Engineer: The target is the antitoxin YezG from Bacillales, with this sequence: MNTSQLVELYQKIADAVIGMIPEEWNWVKLYTEYWGGYYVSFFFYVPSHGGEPVYSLDIPDRFEVDEEHFNQLKESLYNQQKSLWMQFADQEKEPWTNLTFSLASGGDMKMEYGYEDLSNLDPIEKQDRWETKHVFGE

The starting nanobody, numbered sequentially rather than by an antibody scheme, is: EVQLQASGGGLVQPGGSLRLSCAASGITLSDFEMSWYRQAPGKQREVVATITSGGRISYQDSVEGRFTISRDMAKNTVYLQMNSLKPEDTAVYFCNAHRVGDDFLSYWGQGTQVTVSS

Here is the predicted structure of the unmutated complex.
Amino acid sequence: MNTSQLVELYQKIADAVIGMIPEEWNWVKLYTEYWGGYYVSFFFYVPSHGGEPVYSLDIPDRFEVDEEHFNQLKESLYNQQKSLWMQFADQEKEPWTNLTFSLASGGDMKMEYGYEDLSNLDPIEKQDRWETKHVFGE
Amino acid sequence: EVQLQASGGGLVQPGGSLRLSCAASGITLSDFEMSWYRQAPGKQREVVATITSGGRISYQDSVEGRFTISRDMAKNTVYLQMNSLKPEDTAVYFCNAHRVGDDFLSYWGQGTQVTVSS
Repeated sequence: MNTSQLVELYQKIADAVIGMIPEEWNWVKLYTEYWGGYYVSFFFYVPSHGGEPVYSLDIPDRFEVDEEHFNQLKESLYNQQKSLWMQFADQEKEPWTNLTFSLASGGDMKMEYGYEDLSNLDPIEKQDRWETKHVFGE
Repeated sequence: EVQLQASGGGLVQPGGSLRLSCAASGITLSDFEMSWYRQAPGKQREVVATITSGGRISYQDSVEGRFTISRDMAKNTVYLQMNSLKPEDTAVYFCNAHRVGDDFLSYWGQGTQVTVSS
């Protein structure tokens, strides 16, 4: 796997997520599950003015966003993460089933991959487990 | 907590020299690839010089022969020696630490302004 191509994909994922946030923020954490034919993705961010983390799926309901632009960013986010997954799958390496991508407003990034088979878990339970660990458990 | 503190920028005439420092805490330099980037007004941030965890060095073509990246493991500090400075070297300079392994980590320092003015 080419390291510079990988870093470029991480930046494109970051750009898409950042573009979807309609206010100043301190940090973002993105969760994605992917395996052939299956895709679930969401993030939480904390506004720079403080307050509770904001759920990405609530953004269009809480803010006046350009829906076409927002959907373009969602499509970009999907395409970049699909490309990332395919690079793992195209190599003799087991592809990830889930990822957690963390961003700080200063540019710091962290990508964590998970390889657990999640196909038999309830989506609500998977999301609650992840939120407890990454959003509310720190 | 990881912190990268960049310093050493300033105003200098063409042909002059500056040395930038990036003091790291919370990481060990031998585990990370360290880089200097720069960003001129209206332009994208670009890599200038890189030293890998194993010590392999690379430069952007426009600075090779004029700039030297180095590190002091005892001080946990990375340097960029900039000689024969030109007006086109004017930019905000940033240090970055990143590691690609089972996980990916990337940390940025605050920028330090370098201005080369005739």

Analyst: All structures and binding effects discussed here are computed predictions, not experimental measurements.

Engineer: What happens with F104L/S106N, in the binder's CDR3?

Analyst: That variant underperforms the starting design in silico. Originally, binder Phe104 rests against target Val7, Tyr10, Met109 and Met111, while the backbones of Phe104 and Ser106 hydrogen-bond to target Met111 and Met109, respectively. The variant has no reliable placement on the target. Leucine may fill that hydrophobic patch less well, but the effects of the two mutations cannot be separated.

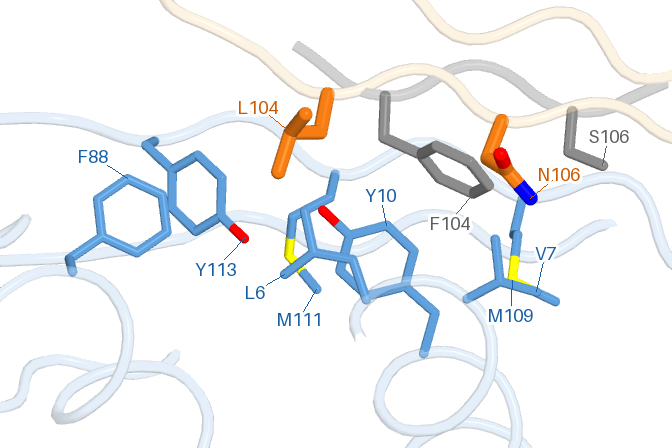
F104L/S106N is shown near target Val7, Tyr10, Met109 and Met111, with old side chains in gray, new ones in orange and target residues in blue. Dashes in these pictures mark polar contacts in a single prediction; the text counts only contacts that most of the models share.

Engineer: How about D103Y, in the same loop?

Analyst: It underperforms in silico, so the starting design remains the parent sequence, the best so far. Binder Asp103 lies against target Glu112, and removing one of two neighboring negative charges might seem helpful. Yet the tyrosine variant has no well-defined binding mode, and the contacts do not explain why.

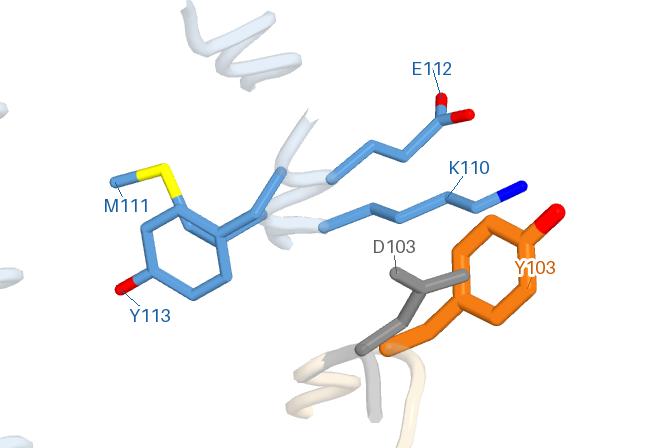
D103Y is shown with target Lys110, Met111, Glu112 and Tyr113.

Engineer: And a pair of glutamines, D103Q/F104Q?

Analyst: The pair also underperforms the parent sequence in silico. It removes the charge beside target Glu112 and replaces the ring on the hydrophobic patch with a polar amide, and the resulting complex is uncertain. Losing the ring is a plausible cost, though either mutation could contribute.

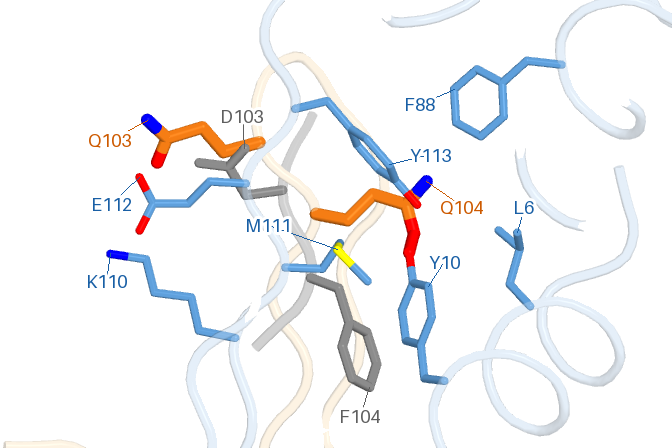
D103Q/F104Q appears with target Leu6, Tyr10, Met111 and Glu112.

Engineer: What does V100L do, earlier in CDR3?

Analyst: In silico, it underperforms. Binder Val100 touches Thr3 on a target helix in the parent sequence, whereas the leucine cannot be placed with confidence. Both are hydrophobic, so the shorter shape of valine may be what suits this spot.

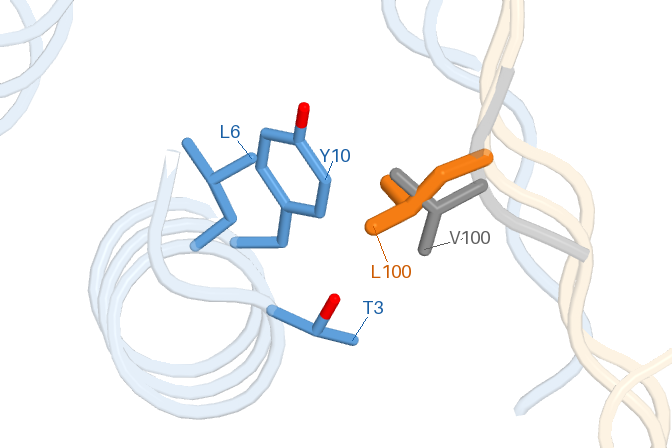
V100L is shown beside target Thr3, Leu6 and Tyr10.

Engineer: How does a small side chain fare, with D103A?

Analyst: Alanine underperforms aspartate in silico. It takes away the carboxylate next to target Glu112 without adding bulk, but no dependable pose emerges. Excess size alone therefore seems unlikely to account for the losses at this position.

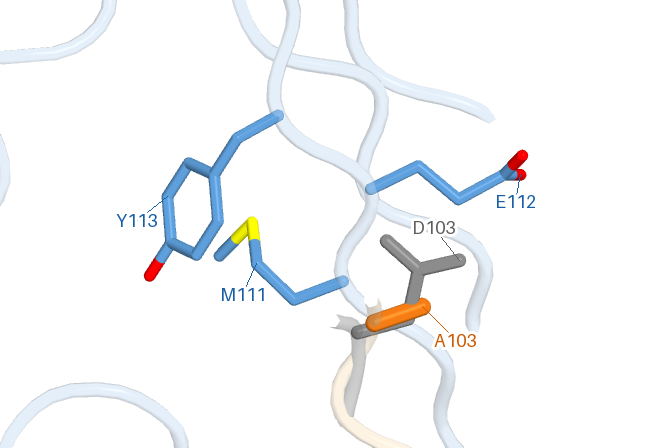
D103A is drawn with target Met111, Glu112 and Tyr113.

Engineer: And histidine there, D103H?

Analyst: Again the variant underperforms in silico. Histidine could in principle hydrogen-bond to target Glu112, which the aspartate contacts, but the modelled complex is too uncertain to support that. Removing the like charge is evidently not enough to improve this parent sequence.

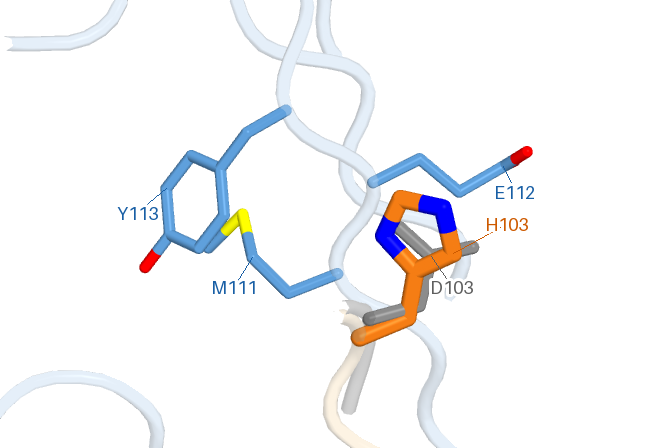
D103H appears alongside target Met111, Glu112 and Tyr113.

Engineer: What about its CDR3 neighbor, with D102F?

Analyst: This one underperforms the parent sequence in silico. Binder Asp102 only grazes target Tyr113, and with phenylalanine there is no trustworthy pose to inspect. So faint an original contact offers little explanation.

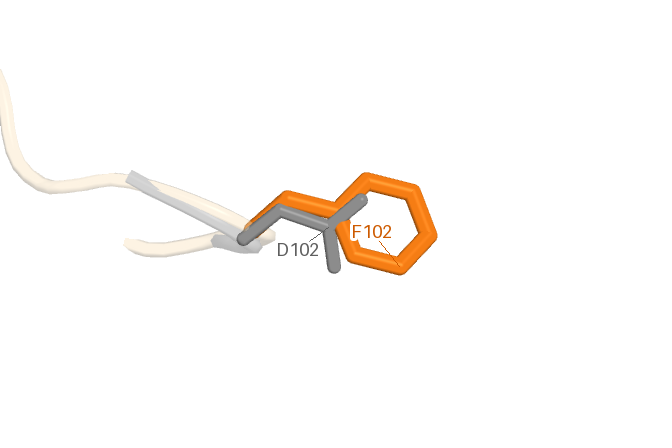
D102F is shown with no target residue close enough to be drawn.

Engineer: How does the conservative mutation S106T do?

Analyst: It underperforms in silico. Binder Ser106 pairs backbone to backbone with Met109 on a target strand, while the threonine variant's position is unresolved. Threonine has the same backbone groups, so its branching close to the main chain may be the difficulty.

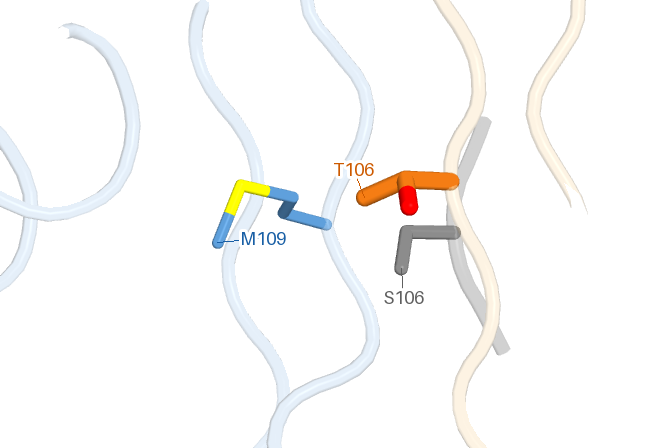
S106T is shown next to target Met109.

Engineer: And L105I, one residue earlier?

Analyst: Isoleucine underperforms leucine in silico. Binder Leu105 leans on target Lys110, whose long side chain offers a hydrocarbon surface. The variant does not dock convincingly, and since the two residues are isomers, shape is a likelier cause than hydrophobicity.

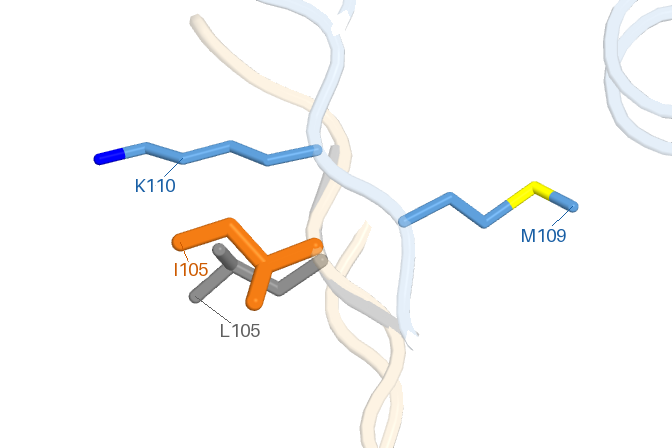
L105I is drawn with target Met109 and Lys110.

Engineer: What comes of D102S/S106D?

Analyst: The combination underperforms in silico, leaving the starting design as the parent sequence. Neither the light touch on target Tyr113 nor the backbone bond to target Met109 can be confirmed in the variant, whose placement is doubtful. A charge beside that methionine may be unwelcome, but S106D is not tested alone.

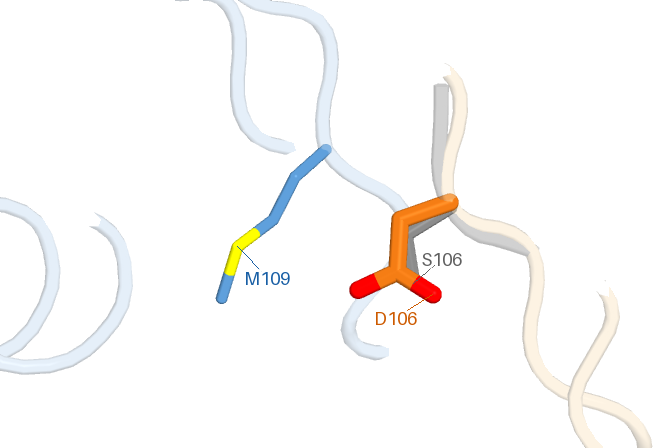
S106D is shown near target Met109, with the variant laid onto the earlier design's pose.

Engineer: What about H98V, near the start of CDR3?

Analyst: It outperforms the parent sequence in silico and is carried forward. Binder His98 has no consistent contact with the target, whereas Val98 sits against target Thr3. A compact nonpolar side chain probably suits the threonine's methyl group, giving the binder more purchase on the helix.

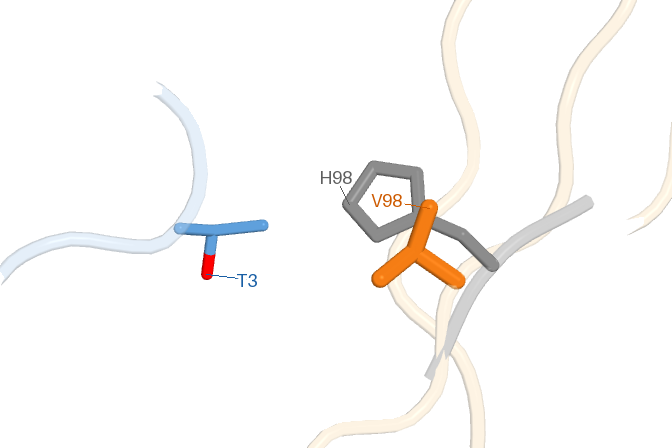
H98V is shown beside target Thr3.

Engineer: With Val98 in place, how does F104N fare?

Analyst: It underperforms by a wide margin in silico. In the new parent sequence, binder Phe104 contacts target Leu6, Val7 and Tyr10 on the helix and Met109 and Met111 on the strand. With asparagine, no credible pose remains. This mutation stands alone, so it suggests more directly that the patch needs a large hydrophobic group.

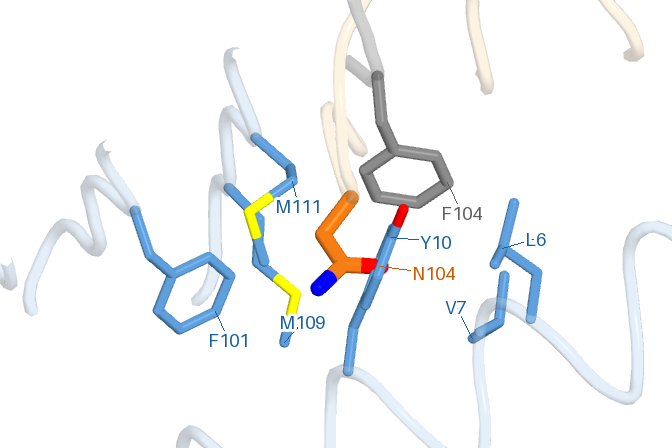
F104N is laid onto the earlier design's pose, among target Leu6, Val7, Tyr10, Met109 and Met111.

Engineer: And S106M?

Analyst: That variant strongly outperforms in silico and becomes the parent sequence, now carrying H98V/S106M. Binder Met106 keeps serine's backbone hydrogen bond to target Met109 and adds packing against target Val7 and Met109. Its long, flexible, nonpolar side chain likely reaches a hydrophobic surface poorly served by the shorter, more polar threonine, asparagine and aspartate, although those variants also lack Val98.

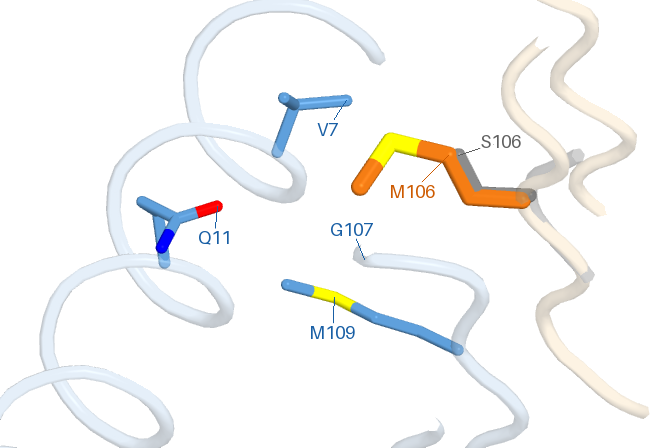
S106M appears with target Val7, Gln11, Gly107 and Met109.

Engineer: What does adding a hydroxyl do, in F104Y?

Analyst: In silico, tyrosine underperforms phenylalanine heavily. It touches the same target residues, Val7, Tyr10, Met109 and Met111, and keeps the backbone bond to Met111, but binder Val100 loses its contact with target Leu6. The hydroxyl may be hard to accommodate in a nonpolar site and may shift the loop. The contacts only partly explain so large a drop.

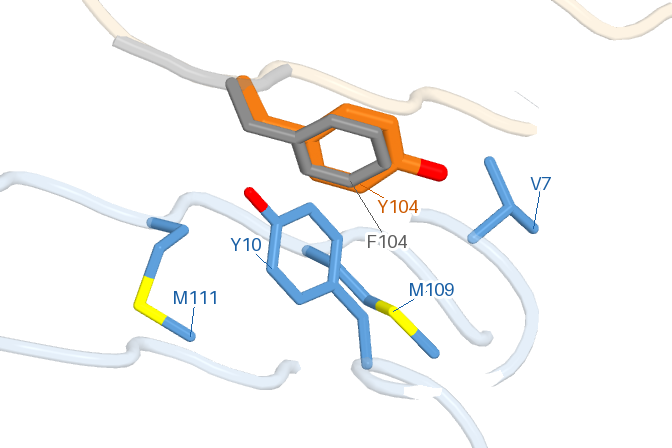
F104Y is shown among target Val7, Tyr10, Met109 and Met111.

Engineer: How about V98L?

Analyst: Leucine underperforms in silico, so Val98 stays. Where the valine meets target Thr3, the leucine meets target Val7 instead. That may be a poor trade, since binder Phe104 and Met106 already cover Val7.

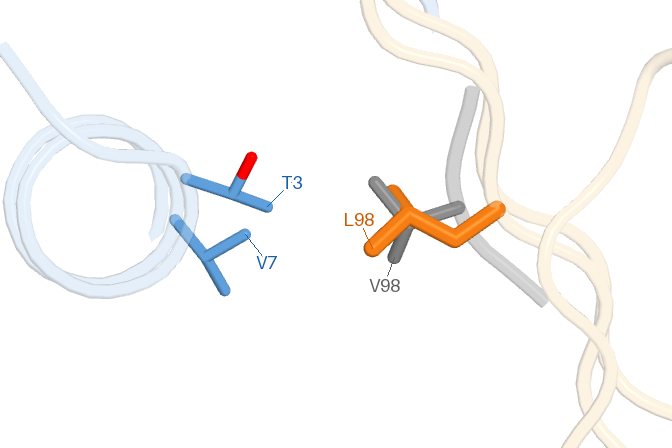
V98L is drawn with target Thr3 and Val7.

Engineer: And E33D/D103G, which changes CDR1 and CDR3 together?

Analyst: The pair outperforms the parent sequence in silico, and both mutations are kept. Binder Glu33 only brushes target Thr3, while the shorter Asp33 rests against it and forms a hydrogen bond. Binder Asp103 by now has just glancing contact with target Lys110, Met111 and Glu112, and Gly103 likewise skims Met111 and Tyr113.

Elsewhere, binder framework residue Val47 gains contact with target Ser4, and binder Asp102 now touches and hydrogen-bonds to target Tyr115. Glycine's flexibility may let the loop settle differently, or Asp33 may anchor the helix better. Neither mutation can take the credit alone.

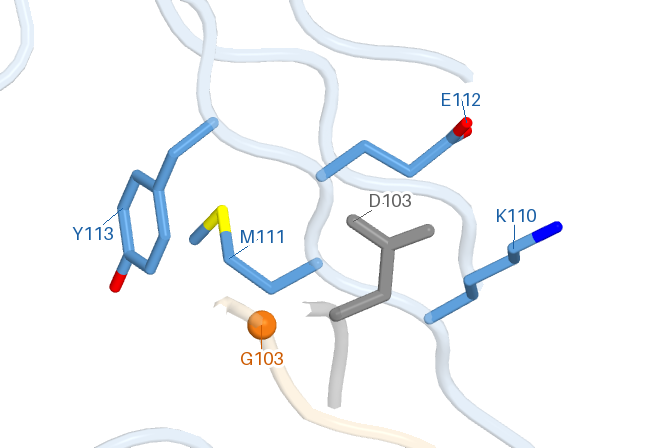
D103G is shown with target Lys110, Met111, Glu112 and Tyr113.

Engineer: Which design comes out best overall?

Analyst: The one carrying E33D/H98V/D103G/S106M, which far outperforms the starting nanobody in silico and has a confidently predicted interface. Its sequence is: EVQLQASGGGLVQPGGSLRLSCAASGITLSDFDMSWYRQAPGKQREVVATITSGGRISYQDSVEGRFTISRDMAKNTVYLQMNSLKPEDTAVYFCNAVRVGDGFLMYWGQGTQVTVSS

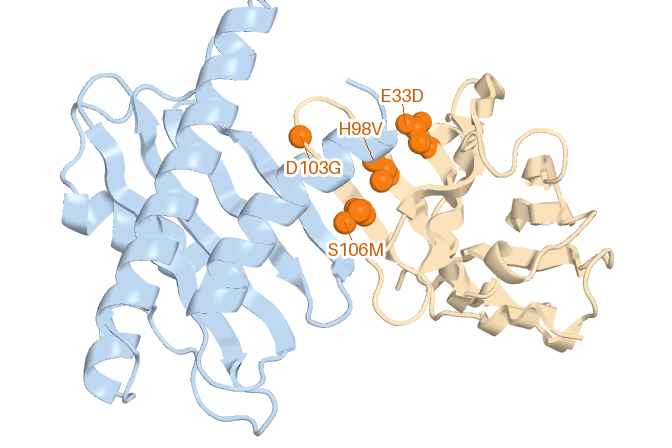
The whole final complex is shown with the target in pale blue, the binder in pale orange and the side chains that differ from the start as orange spheres.

Engineer: So what does this target want from a binder?

Analyst: The predictions favor a CDR3 that pairs its backbone with the target strand at Met109 and Met111 while covering the hydrophobic surface shared by that strand and the helix. Binder Phe104 and Met106 do both jobs, with a plain aromatic ring preferred at 104 and a long, flexible nonpolar chain at 106. Along the strand, binder Leu105 meets target Lys110, binder Tyr107 meets target Asp108, and framework Trp108 lies on target Gly107 with a backbone hydrogen bond to Asp108.

On the helix, the predictions favor compact valines at binder positions 98 and 100, against target Thr3 and Leu6. The best design also has hydrogen bonds from binder Asp33 to target Thr3 and from binder Asp102 to target Tyr115, though Asp33 and Gly103 are supported only as a pair.

For predicted binding, the clearest thing to avoid is a polar replacement for Phe104, even tyrosine. Leucine at 98 or 100, phenylalanine at 102, isoleucine at 105 and threonine at 106 are also disfavored. Nor should a nearby like charge be taken for an easy gain, since every lone replacement tried for binder Asp103 underperforms in silico.